# Mutating a minibinder against UPF0102 protein H0T73_09090

The target was UPF0102 protein H0T73_09090, from Chloroflexota.

Target sequence: MGRRDLHARGNRGELWAARALRAAGYRILARRWRIPGGEIDLIAEDGDGYAFVEVKTRQDHRFGSPEAAVGRRKLARLHRAAEQWLADEVGDAPVAWRVDVVAVEMDAHQGALPRRITIFRYFEV

Starting binder sequence: SDEAFFLAMIALAYLKNPGKKIITVDSDMIKALKNKKPKEKAKKILKKALKKDSSNKEQIEEALKALD

A model of the two together, with the target as the first chain:
């Protein structure tokens, strides 16, 4: 599987994550938002506040859950990016926010539908 | 479509357990929604939620559209 195929699958995983979040009552505010040293796959909100979302995609024939790859360093980078976005778009007002993870398990032999999606609200290591 | 049923299952999982921290749906659940009785039951749940839950109205309406 080439590098271009991995990028295409990553894009589909993020697209499916956004669709799943909308079905679960989120409103998507931004995608692939970046600063130096940090990036956020999806930024959303629901009735509980802002959600800064990391999307993890895994092929069906791999072992291990996709969210297992989210460690302390990744969360620290995500928190830094989240604080910058809040400063830019919301300002100094205190607002509720959290980190969510969406794990997308794609079927390597079927391209249209994920095998499983899991939304982890309030994700902690 | 299978995509629509998959998304409807996510909406149902959210609505059945509000505040649940982990929401999981897998594609094997599509068979359950293709049967007439589970589909009718899912619609009843969503219609009841629509009367009770004004903050999730758009989510509920989209799920109802997905089920016909």

All structures and outcomes here were predicted by a model, and none has been tested experimentally.

## The binder's strand and its flanks

Step 1 made D2->P and S27->T in the binder. D2, in helix 1, had only grazed target L113, while S27, just past the strand, lay against target R115 and hydrogen-bonded to its backbone. With these mutations, the binder was predicted to bind about as before. P2 rested on target L113, and T27 kept only the backbone-to-backbone bond with target R115. Neither mutation was kept.

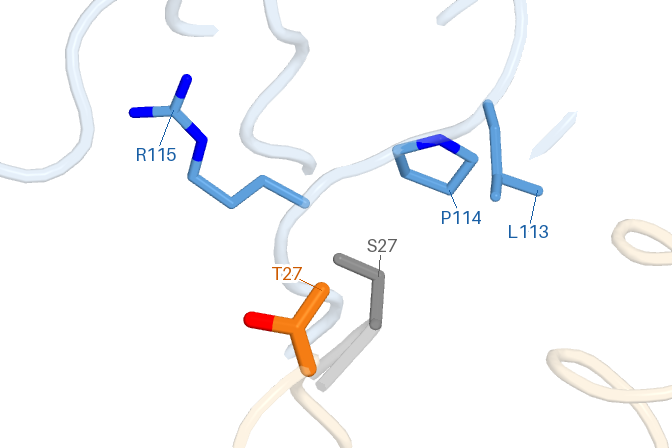
S27->T beside target L113, P114 and R115, with the old side chain gray, the new one orange and target residues blue. Each close-up shows one of several predicted models, with close polar atoms joined by dashes; the description keeps to bonds found in a majority of the models.

Step 2 made D26->Q in the binder's strand, where the aspartate formed a salt bridge with target R116. The mutation was of interest because it hardly moved predicted binding. Q26 lost the bridge but still lay against target R116, suggesting that a neutral polar residue could serve here. D26 stayed.

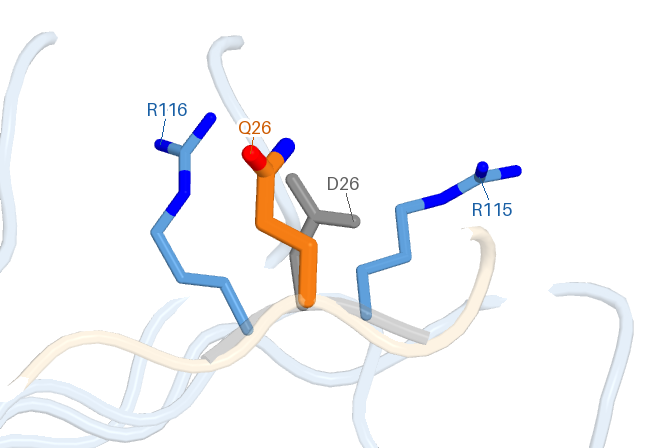
D26->Q with target R115 and R116.

Step 3 combined V25->Y and S27->G, at binder positions whose backbones paired with target I117 and R115, respectively. The predicted effect on affinity was strongly detrimental, and the pair was dropped. The model could not place the binder reliably. Tyrosine may have crowded the interface, or glycine may have loosened the start of helix 2.

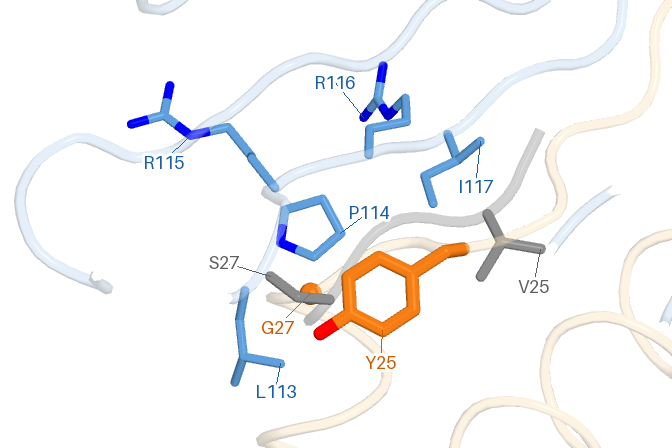
V25->Y and S27->G along target L113 through I117.

## Binder contacts around target A24 and R121

Step 4 made Y14->K and P38->G. Binder Y14, in helix 1, rested on target A24, whereas P38, in helix 3, had no lasting contact with the target. Per the model, the pair probably boosted affinity, and it gave the best design so far. K14 still touched target A24 and sat near the like charge of target R121, while G38 made no regular contact. These contacts did not explain the gain, and neither mutation could be credited alone.

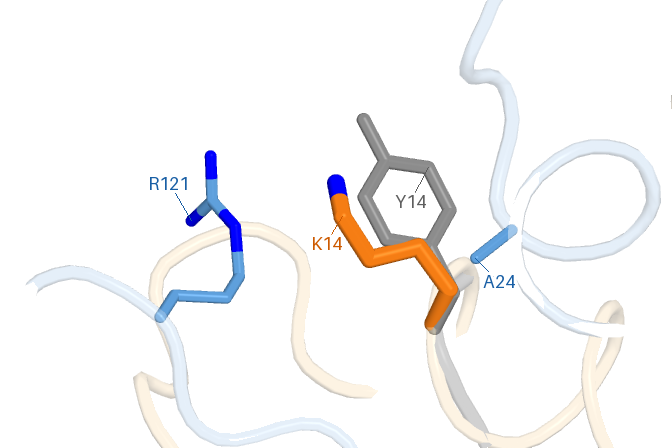
Y14->K with target A24 and R121.

Step 5 tried K21->I and V25->F on that design. Binder K21, in the loop before the strand, shared a backbone hydrogen bond with target R121 and leaned on target Y122; binder V25 paired with target I117. The verdict on computed binding was much worse, and both were discarded. No dependable bound arrangement emerged. As in step 3, an aromatic ring at binder position 25 may have been too bulky, although neither step isolated it.

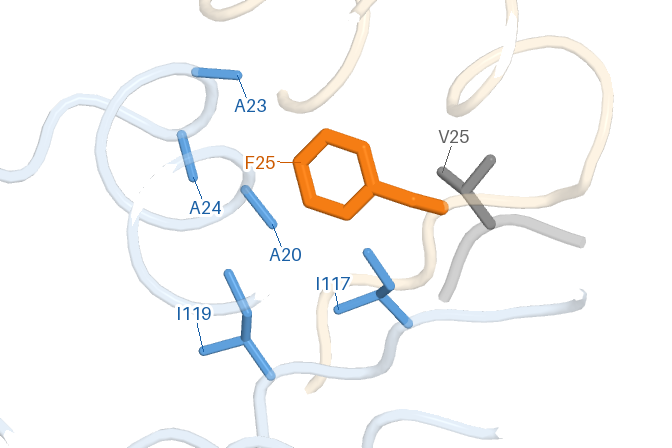
V25->F among target A20, A23, A24, I117 and I119.

Step 6 made K21->N and I23->E, where the binder's backbone bonded to target R121 and I119, respectively. So mutated, the binder was predicted to bind far less readily, and the pair was not kept. Both backbone bonds survived, and N21 leaned on target R121 instead of Y122. Putting a charge in place of a hydrophobic strand residue was a plausible cause, but the loss of the lysine could also have mattered.

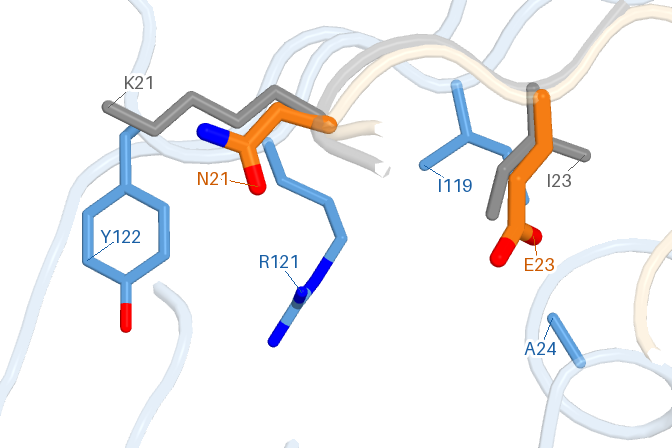
K21->N and I23->E with target A24, I119, R121 and Y122.

## Binder helix 1 and the end of the strand

Step 7 made D26->L, replacing the binder's salt-bridge partner for target R116. The mutation deserved attention because it severely impaired predicted binding. It left no trustworthy complex and was rejected. Glutamine had been tolerated in the starting design, so the lost charge was probably not the whole reason; the position seemed to need a polar side chain beside the arginine.

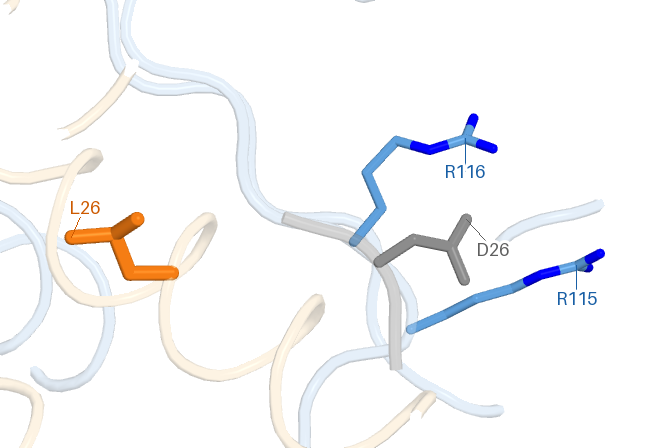
D26->L near target R115 and R116, with the variant laid onto the earlier design's pose.

Step 8 made D2->T and F6->S in binder helix 1. D2 skimmed target L113, and F6 sat against target L113 and I117. The expected effect on affinity was heavily detrimental, and neither mutation was retained. The binder's placement became uncertain. Trading a large hydrophobic ring for a small polar group was the likelier cause, given how little D2 touched, but the two were not tested separately.

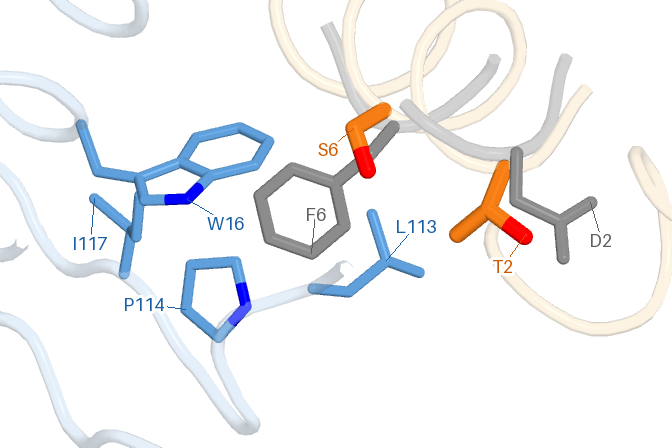
F6->S and D2->T near target W16, L113, P114 and I117, with the variant superimposed on the earlier design's pose.

Step 9 paired A11->K with D26->E. Binder A11 only just reached target A23, and binder D26 bridged to target R116. According to the model, the pair probably did little to affinity, so it was not adopted. K11 remained marginal, while E26 kept the salt bridge and lay along the arginine, consistent with a preference for polar residues there. Binder Q59 lost its hydrogen bond to the backbone of target A23.

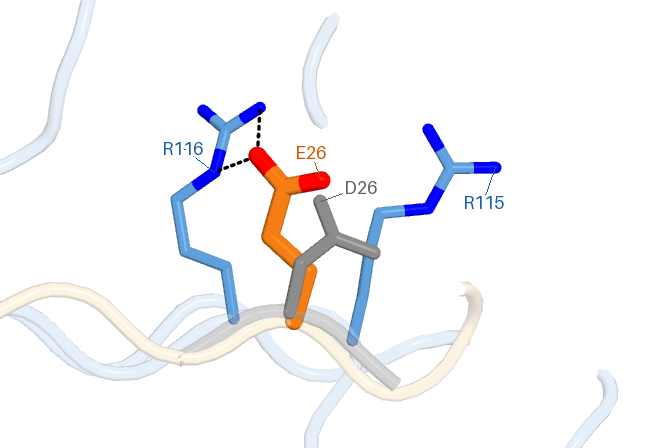
D26->E beside target R115 and R116.

Step 10 tested S27->T alone, at the binder serine that touched target R115 and paired with its backbone. The predicted binding verdict was steady, and serine stayed. T27 preserved both interactions, presumably because a bond between backbones asks little of the side chain.

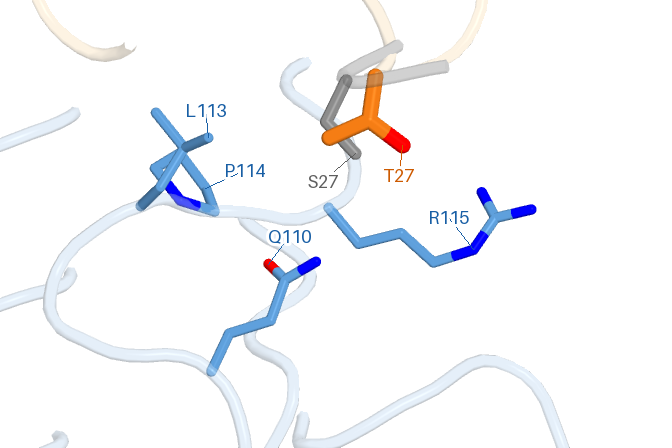
S27->T with target Q110, L113, P114 and R115.

Step 11 made L7->K in binder helix 1, where leucine lay across W16, R19 and A23 of the target's helix. Carrying this mutation, the binder was expected to bind less readily, and it was set aside. Of those partners, K7 kept only A23, and new contacts elsewhere, including binder I30 on target L113, did not compensate. Lysine probably covered this surface less well and may have been repelled by target R19.

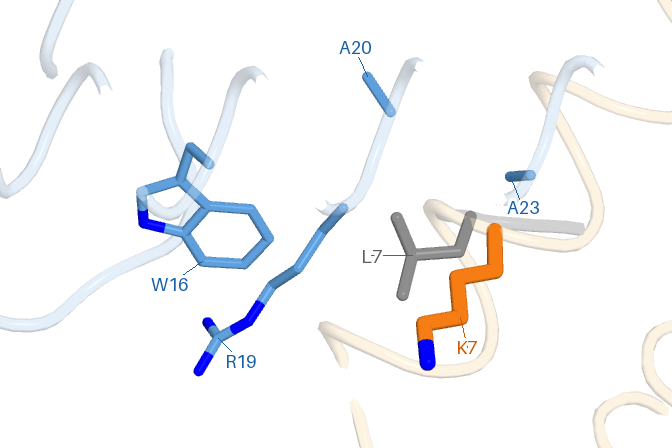
L7->K facing target W16, R19, A20 and A23.

Step 12 made S27->Y, again at the binder's contact with target R115. It was worth noting because so large a side chain left modelled binding about the same. Y27 held the backbone bond and rested on target Q110 and L113 instead of R115, suggesting that there was room here but little to gain from filling it. It was not carried forward.

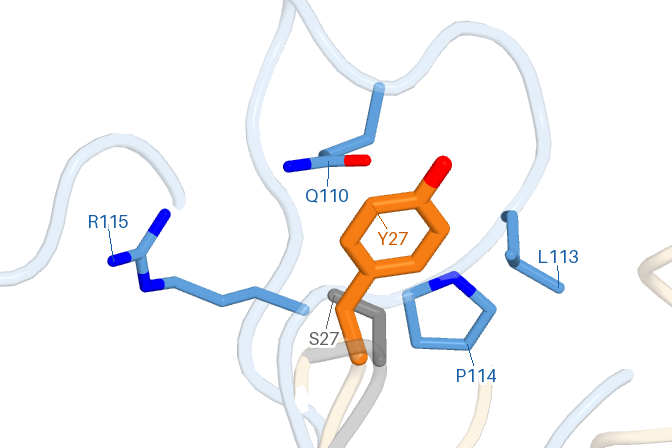
S27->Y with target Q110, L113, P114 and R115.

Step 13 made E3->D in binder helix 1, where glutamate touched target W16 and formed a salt bridge with target R19. No real effect on affinity was expected, and E3 stayed. D3 kept both interactions and also lay against the arginine, so either length of acid appeared sufficient.

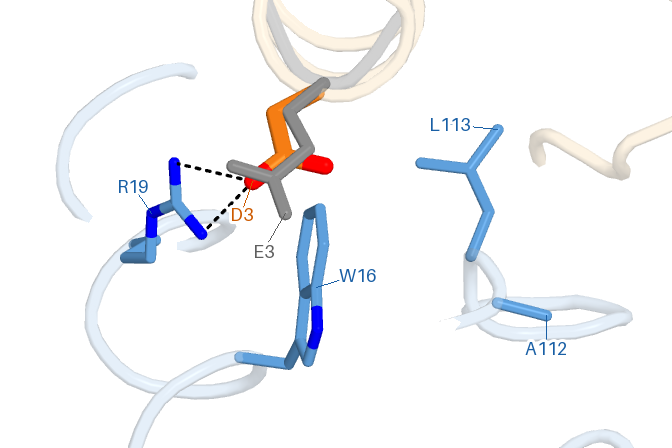
E3->D near target W16, R19, A112 and L113.

## The target's helix and the loop at its end

Step 14 made K14->A and Q59->F. Binder K14 touched target A24 near target R121. Binder Q59, in helix 4, rested on target A23 and A24 and hydrogen-bonded to the backbones of target A23 and G25. Per the model, affinity was probably little altered, and neither mutation was kept. A14 retained its contact without the like-charge pairing, while F59 lost the hydrogen bonds and lay on target R22 and A23. A gain and a loss may have cancelled, or both changes may have been minor.

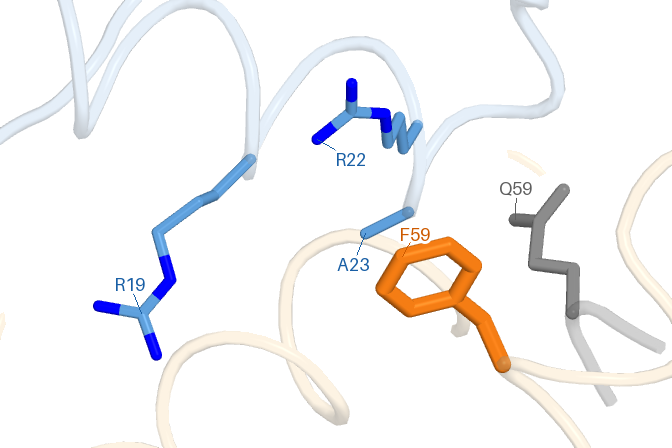
Q59->F near target R19, R22 and A23, with the old binder laid onto the new pose.

Step 15 made L7->M at the binder leucine spanning target W16, R19 and A23. The computed verdict was that binding held steady, and leucine remained. M7 reached the same residues. Together with step 11, this suggested that the position needed hydrophobic character more than leucine's exact shape.

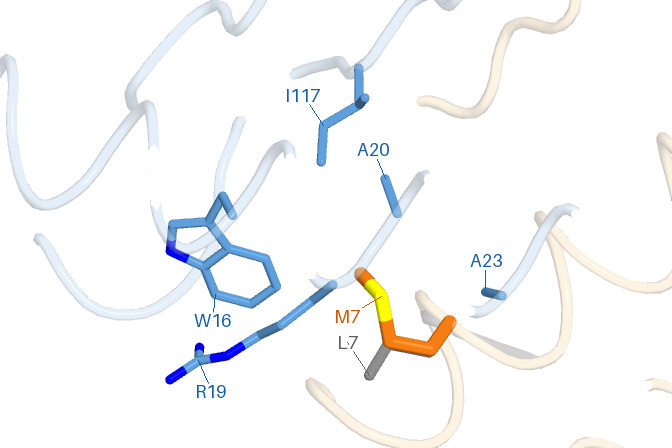
L7->M with target W16, R19, A20, A23 and I117.

Step 16 made I10->V in binder helix 1, where isoleucine sat on target A20, A23 and A24. The binder was now predicted to bind more readily, and it became the best design so far. V10 touched the same alanines, so the contacts offered no explanation. The shorter side chain may have fitted more comfortably between the helices.

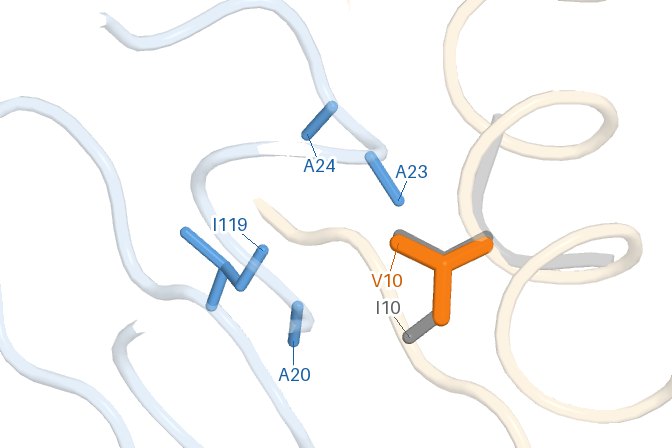
I10->V facing target A20, A23, A24 and I119.

Step 17 made N56->M in a binder loop, where asparagine scarcely reached target G25. The mutation merited a look because it improved predicted binding, and it was kept. M56 settled on target A24 and G25, and binder Q59 gained a hydrogen bond to the backbone of target R22. The longer, nonpolar side chain probably helped by covering the end of the target's helix.

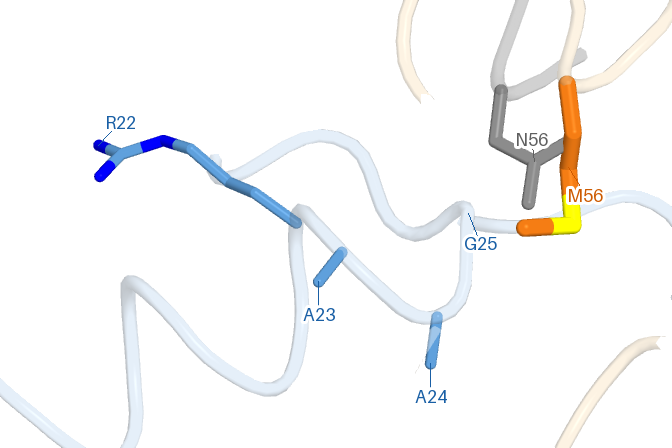
N56->M with target R22, A23, A24 and G25.

## The whole interface

The best design overall carried Y14->K, P38->G, I10->V and N56->M. It was predicted to be far better than the starting binder, and its interface was modelled with confidence.

Final binder sequence: SDEAFFLAMVALAKLKNPGKKIITVDSDMIKALKNKKGKEKAKKILKKALKKDSSMKEQIEEALKALD

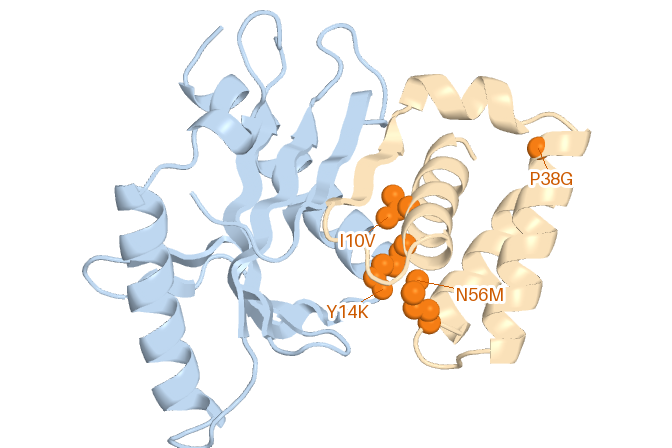
The final complex, with the target pale blue, the binder pale orange and side chains that differ from the start as orange spheres.

The predictions favored a binder that paired with the target's strand while covering its helix. The backbones of binder K21, I23, V25 and S27 bonded to target R121, I119, I117 and R115, respectively. Between them, binder I22 lay on target F120 and binder T24 hydrogen-bonded to target T118. Binder position 26 suited a polar residue (D, E or Q) beside target R116, and position 27 accepted S, T or Y.

Against the target's helix, the favored binder had an acid at position 3 for target R19, phenylalanine at 6, leucine or methionine at 7, and valine at 10 over the target's alanines. Methionine at binder position 56 extended that nonpolar cover to target G25. Binder K14 and G38 were favored as a pair, for unclear reasons.

The predictions argued against lysine at binder position 7 and leucine at 26. On the weaker evidence of paired mutations, they also argued against serine at 6, glutamate at 23 and aromatic rings at 25, and they left glycine at 27 and replacements of binder K21 under suspicion.